Client: The target is a MoaD/ThiS family protein from Halobacteriales: MNVTVKLTGPMVARTGTRDARVAVPEEATVEDVVNRLGEQYGQQVSAGIVDGFGLRSDTRVLRESGRDAEPLSAHSSVEAGDTVRVQVNA

The starting design is a 73-residue minibinder: SPPERDYSDAEVREIVSEFSEEEFEALARVGEAYEQGSGERERRKYYGGPPADPRLFERIARAAFRLWRARNA

The two are predicted to dock like this:
């Protein structure tokens, strides 16, 4: 399934893109999405978002739905067609 | 290597606006260095390894410097 990941400022500078489509298994977590980003764009991308214990303390991840945004953790599930925003240095 | 996106100048400025003030100032110093031909050395000082898209990074850094200069002129 595909998830759209929206990147901001510092992550755009690292990846070269504001939007990434990420293919993950069904019932994947935010951490799985971030690991796939690291495979596509380099380990400095994934290491800038997660560590061995979850999201880094300076990082927020939000599920966007229309005008609403729901905070997610590294263990939160994602669904097909989700849009997830990653904010670093927040 | 990942695909390159072709962002407008307005989109680049939006990306710059998403940096914290502290990181914006560091980015602006790198942008000034790019305009003077020493940007790669200054980038390595503050950011270390190469970005996935070096040309977009340079555009982002230069935009930050120009904005900083306009604010501090």

Where do they meet?

Consultant: Mainly along the target's helix from Gly9 to Thr15 and the loop that follows, through Arg18. Small residues there leave the backbone accessible to the binder's side chains. Every structure and outcome here is a computed view of the interface, with no laboratory measurement behind it.

Client: Does replacing the binder's Pro3, as Pro3Val, hurt or help binding?

Consultant: It is predicted to help. Neither residue makes steady contact with the target from this loop position, so the contacts don't explain the gain. This candidate becomes the working design.

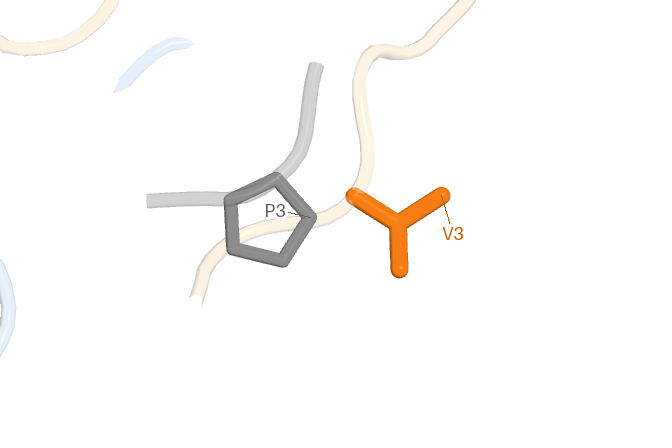
Pro3Val, with the old side chain gray and the new one orange; target residues, otherwise blue, are too distant to appear. Each close-up shows one of several predicted models, with close polar atoms joined by dashes; the discussion ignores those that don't recur across predictions.

Client: How would you describe the impact of Arg5His?

Consultant: Negligible, the predictions suggest. The loop arginine only grazes the target's Gly16, Thr17 and Asp19, so little seems lost when histidine makes no lasting contact. Arg5 stays.

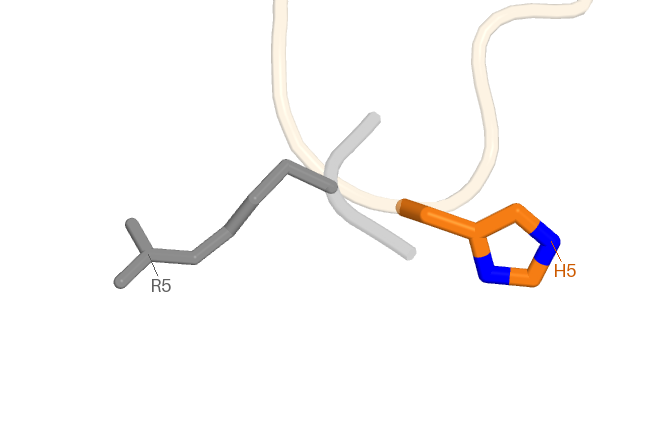
Arg5His, with no target residue near enough to draw.

Client: Is Phe19Trp with Glu23Asp bad news?

Consultant: Yes, predicted binding is far worse, with no reliable placement on the target. The binder's loop residue Phe19 rests against the target's Gly9 and Pro10, while its Glu23, in helix 2, brushes target Asn89. Tryptophan may be too bulky, but either replacement could be responsible.

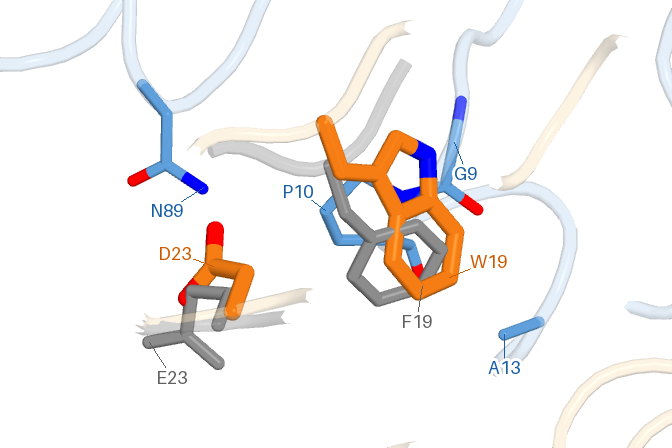
Phe19Trp and Glu23Asp, with target Gly9, Pro10, Ala13 and Asn89.

Client: True or false: Phe19Pro costs some binding.

Consultant: True, a large loss is predicted, and no convincing complex forms. Proline probably cannot cover the target's Gly9 and Pro10 as a flat aromatic ring does, and it also constrains the backbone.

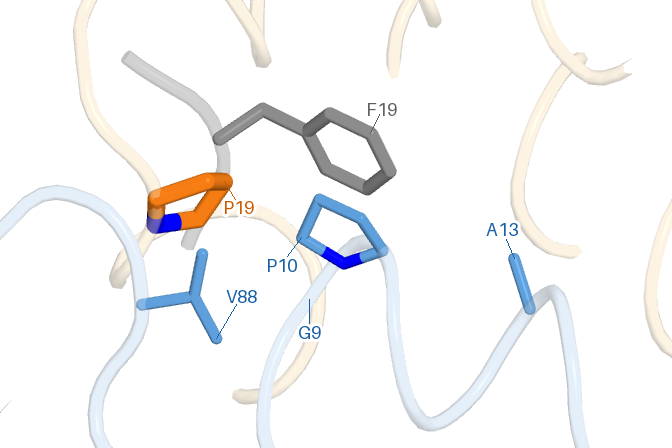
Phe19Pro, with target Gly9, Pro10, Ala13 and Val88.

Client: Say whether Leu56Ser hurts or helps.

Consultant: It hurts badly in the prediction, leaving the binder's position uncertain. Leu56, in helix 4, lies against the target's Gly16. Serine is short and polar, and likely leaves that stretch of backbone uncovered.

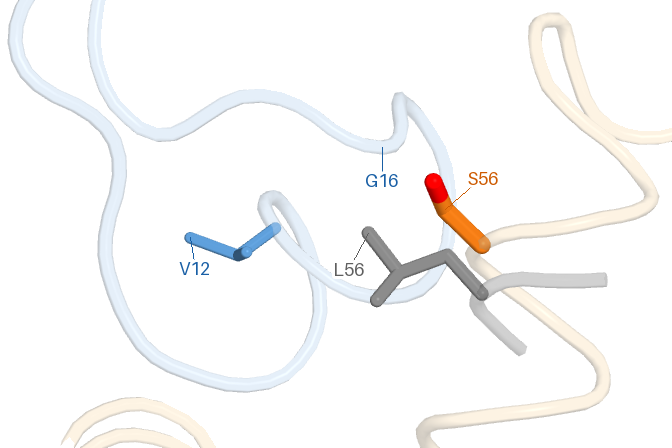
Leu56Ser, with target Val12 and Gly16.

Client: What is the impact of Ile15Leu with Phe19Gly?

Consultant: Strongly negative, as modelled, with no dependable binding arrangement. Ile15, in helix 1, fits against the target's Gly9 and Val12. Leucine branches differently, and glycine removes the ring covering target Gly9 and Pro10. Their effects can't be separated here.

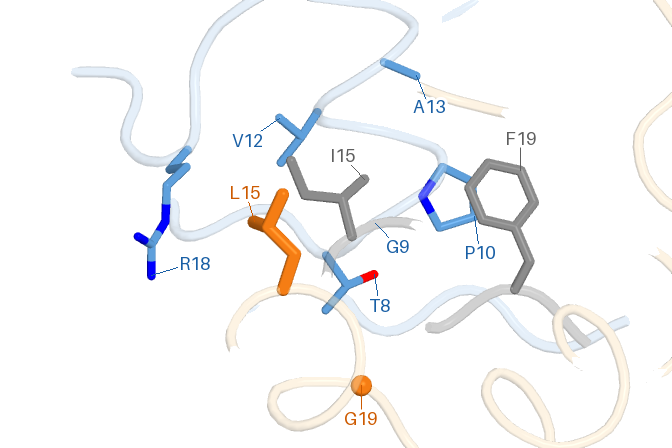
Ile15Leu and Phe19Gly, with target Gly9, Pro10 and Val12.

Client: Is Phe19Asp with Ala52Trp bad news?

Consultant: Yes, expected binding falls sharply, and the docking is unresolved. Ala52, in a binder loop, touches the target's Thr15 and shares a backbone hydrogen bond with target Arg14. Tryptophan could crowd that approach, while aspartate puts charge where a nonpolar ring sat.

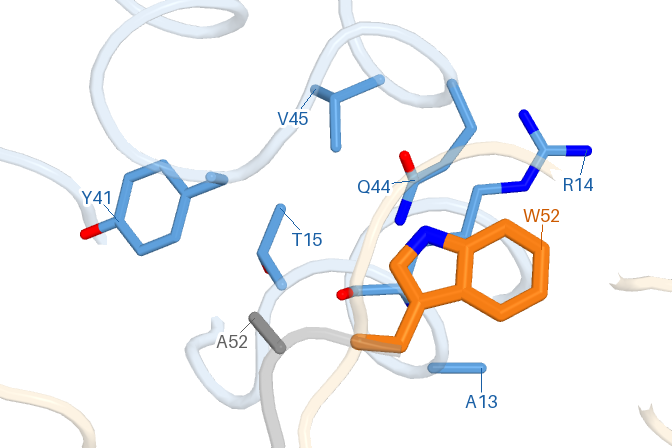
Ala52Trp, with target Arg14, Thr15, Tyr41 and Gln44.

Client: True or false: Tyr47Leu costs some binding.

Consultant: False; it gains predicted binding. The tyrosine in helix 3 has no steady partner on the target, whereas leucine settles against target Arg14, plausibly using the nonpolar part of that long side chain. Leu47 joins the working design.

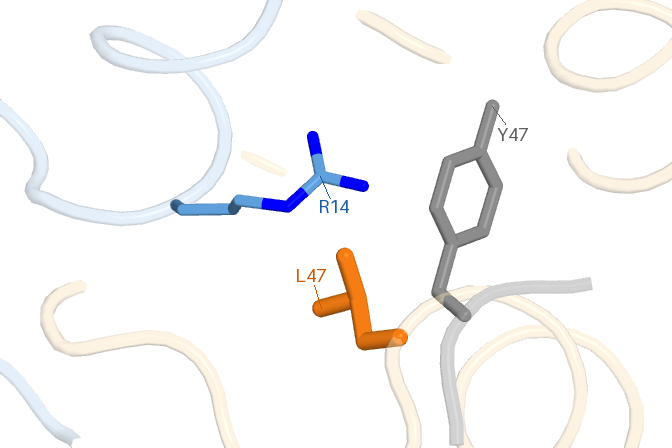
Tyr47Leu, with target Arg14.

Client: Does Glu4Phe hurt or help?

Consultant: Neither, by prediction. Phenylalanine reaches the target's Gly16 from a previously unengaged loop position, and the binder's Glu23 now presses against target Asn89. These added contacts bring no evident benefit, so Glu4 stays.

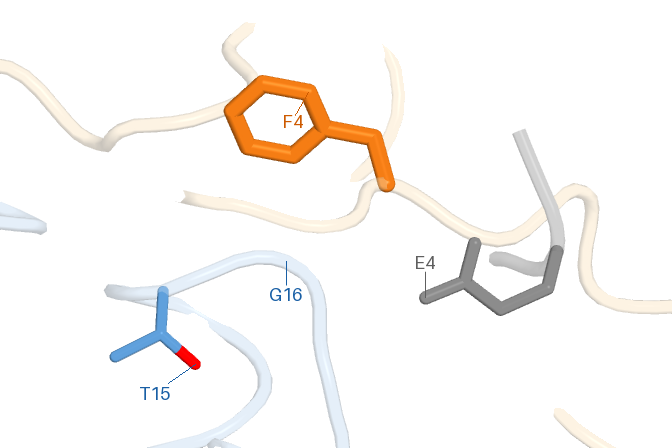
Glu4Phe, with target Thr15 and Gly16.

Client: How would you describe the impact of Glu18Phe?

Consultant: Very negative in the prediction, with no trustworthy fit. Glu18, in helix 1, contacts the target's Thr8, hydrogen-bonds to its Gly9 backbone and forms a salt bridge with its Arg18. A phenylalanine side chain can supply neither polar interaction, which probably explains the loss.

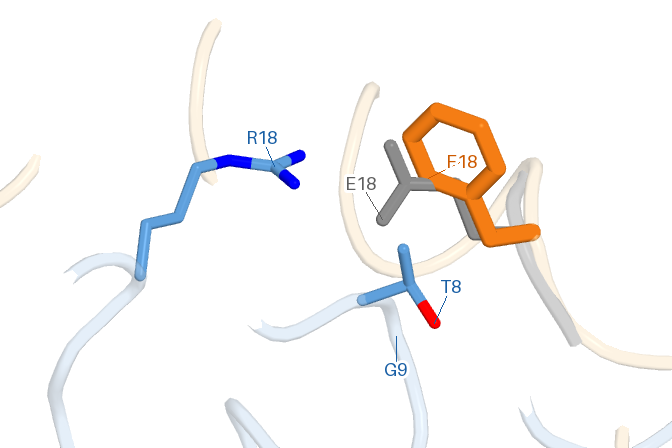
Glu18Phe, with target Thr8, Gly9 and Arg18.

Client: Is Phe19Arg with Ser20Asn bad news?

Consultant: Yes, computed binding is much poorer, and the binder finds no clear seat. Charged arginine seems ill suited to covering the target's Gly9 and Pro10. The binder's loop residue Ser20 only skims target Asn89, though its replacement may contribute.

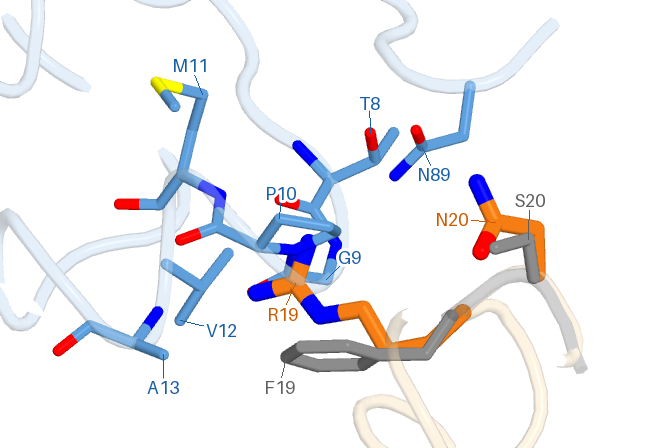
Phe19Arg and Ser20Asn, with target Gly9, Pro10 and Asn89.

Client: True or false: Glu23Ser with Tyr46Phe costs some binding.

Consultant: False; a gain is predicted. Binder position 23 shifts its light touch from the target's Asn89 to Ala90, and position 46, in helix 3, grazes target Arg14 with either ring. The binder's Ser20 now nestles against target Ala90, sharing a backbone hydrogen bond. The smaller residue at 23 may allow that approach, but neither replacement is isolated. Both enter the working design.

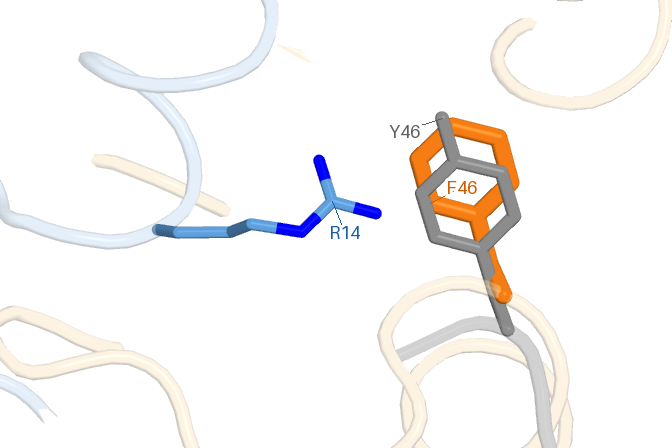
Tyr46Phe, with target Arg14.

Client: Say whether Ile15Asp with Ala52Tyr hurts or helps.

Consultant: It is predicted to hurt severely, leaving no credible complex. Aspartate brings charge to a nonpolar contact with the target's Gly9 and Val12, and tyrosine may not fit beside its Arg14 and Thr15. Either could account for the result.

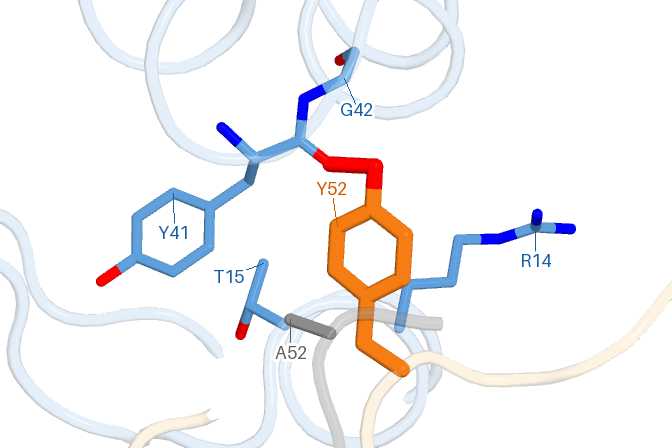
Ala52Tyr, with target Arg14, Thr15, Tyr41 and Gly42.

Client: What is the impact of Phe57Gln?

Consultant: Negative, as modelled. Phe57, in helix 4, lies on the target's Ala13. Glutamine instead hydrogen-bonds to that residue's backbone. Elsewhere, binder Glu18 gains contact with target Gly9, but binder Ala52 loses its backbone bond to target Arg14. The new contacts apparently don't repay the lost ones.

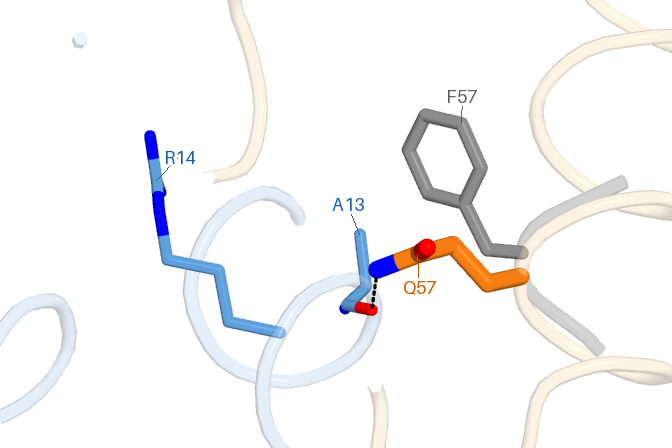
Phe57Gln, with target Ala13 and Arg14.

Client: Is Leu47Phe bad news?

Consultant: No, the prediction is neither good nor bad. Phenylalanine keeps the contact with the target's Arg14 and also reaches its Gln44, without apparent advantage. The working design keeps leucine.

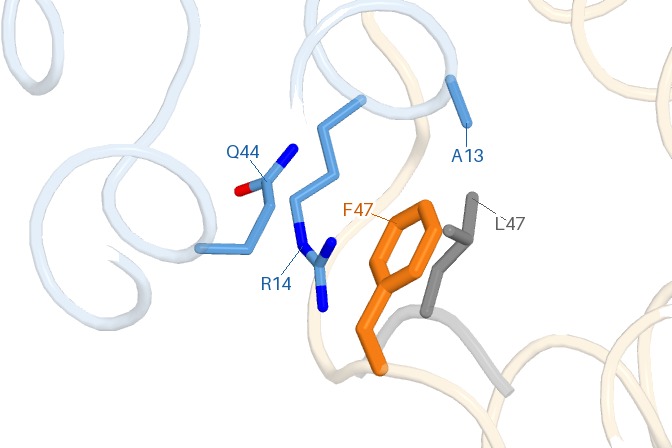
Leu47Phe, with target Ala13, Arg14 and Gln44.

Client: True or false: Phe19Met costs some binding.

Consultant: True, much of the predicted binding is lost, along with any assured placement. Methionine is nonpolar but flexible, which suggests that the target's Gly9 and Pro10 call for the ring's shape as well as its hydrophobicity.

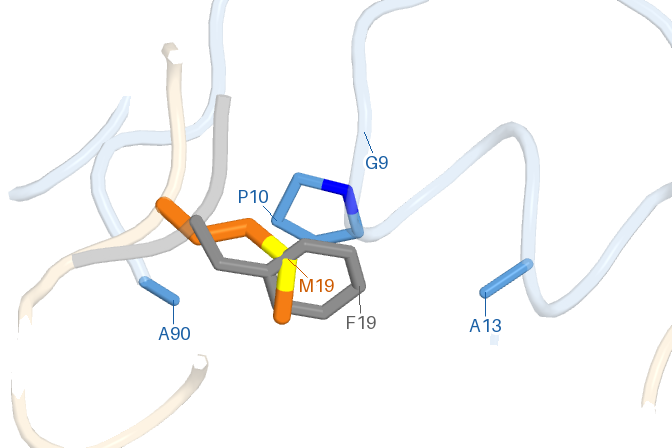
Phe19Met, with target Gly9, Pro10, Ala13 and Ala90.

Client: Does Glu18Asp hurt or help?

Consultant: It hurts predicted binding. Aspartate lies against the target's Thr8 and Gly9 and keeps the hydrogen bond to the Gly9 backbone, but loses the salt bridge to target Arg18, probably for lack of reach. The binder's Glu14 pairs with that arginine instead and its Ile15 touches it, apparently without making up the difference. Glu18 stays.

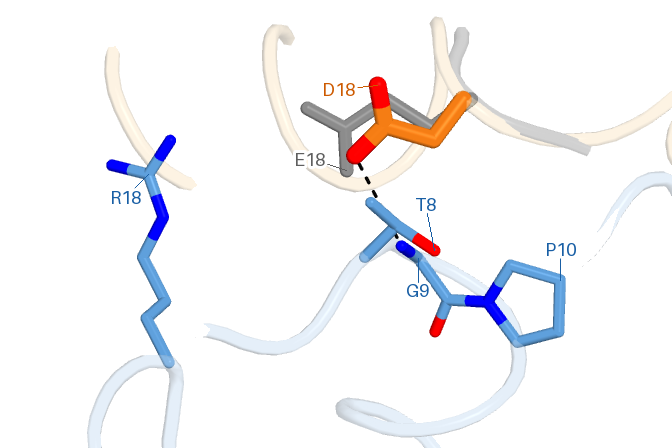
Glu18Asp, with target Thr8, Gly9, Pro10 and Arg18.

Client: Which candidate ranks best overall?

Consultant: The one carrying Pro3Val, Glu23Ser, Tyr46Phe and Tyr47Leu, predicted to bind far better than the start, with a confidently modelled interface: SPVERDYSDAEVREIVSEFSEESFEALARVGEAYEQGSGERERRKFLGGPPADPRLFERIARAAFRLWRARNA

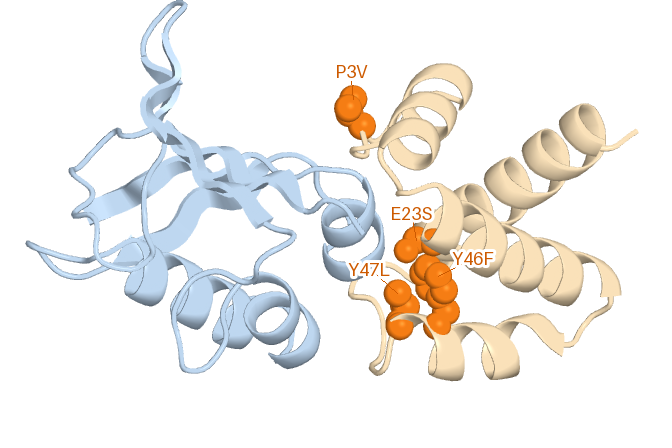
The final complex, with the target pale blue, the binder pale orange and side chains that differ from the start as orange spheres.

Client: So what does this target want from a binder?

Consultant: The predictions favor well-fitted nonpolar side chains over its small residues: binder Phe19 on target Gly9 and Pro10, binder Leu56 on target Gly16, and binder Phe57 on target Ala13. The binder's Ile15 and Ile60 extend that surface, although Ile15 changes only in pairs and Ile60 is never varied.

They also favor glutamate at binder position 18, long enough to engage both the target's Gly9 backbone and its Arg18, and leucine or phenylalanine at 47, against target Arg14. Backbone hydrogen bonds from the binder's Ser20, Pro50 and Ala52 reach the target's Ala90, Gln44 and Arg14, respectively.

They argue against replacing Phe19, even with methionine, against polar residues at 56 or 57, and against shortening Glu18 or removing its charge. Charge at 15 and bulk at 52 are suspect too, though that evidence comes only from paired replacements.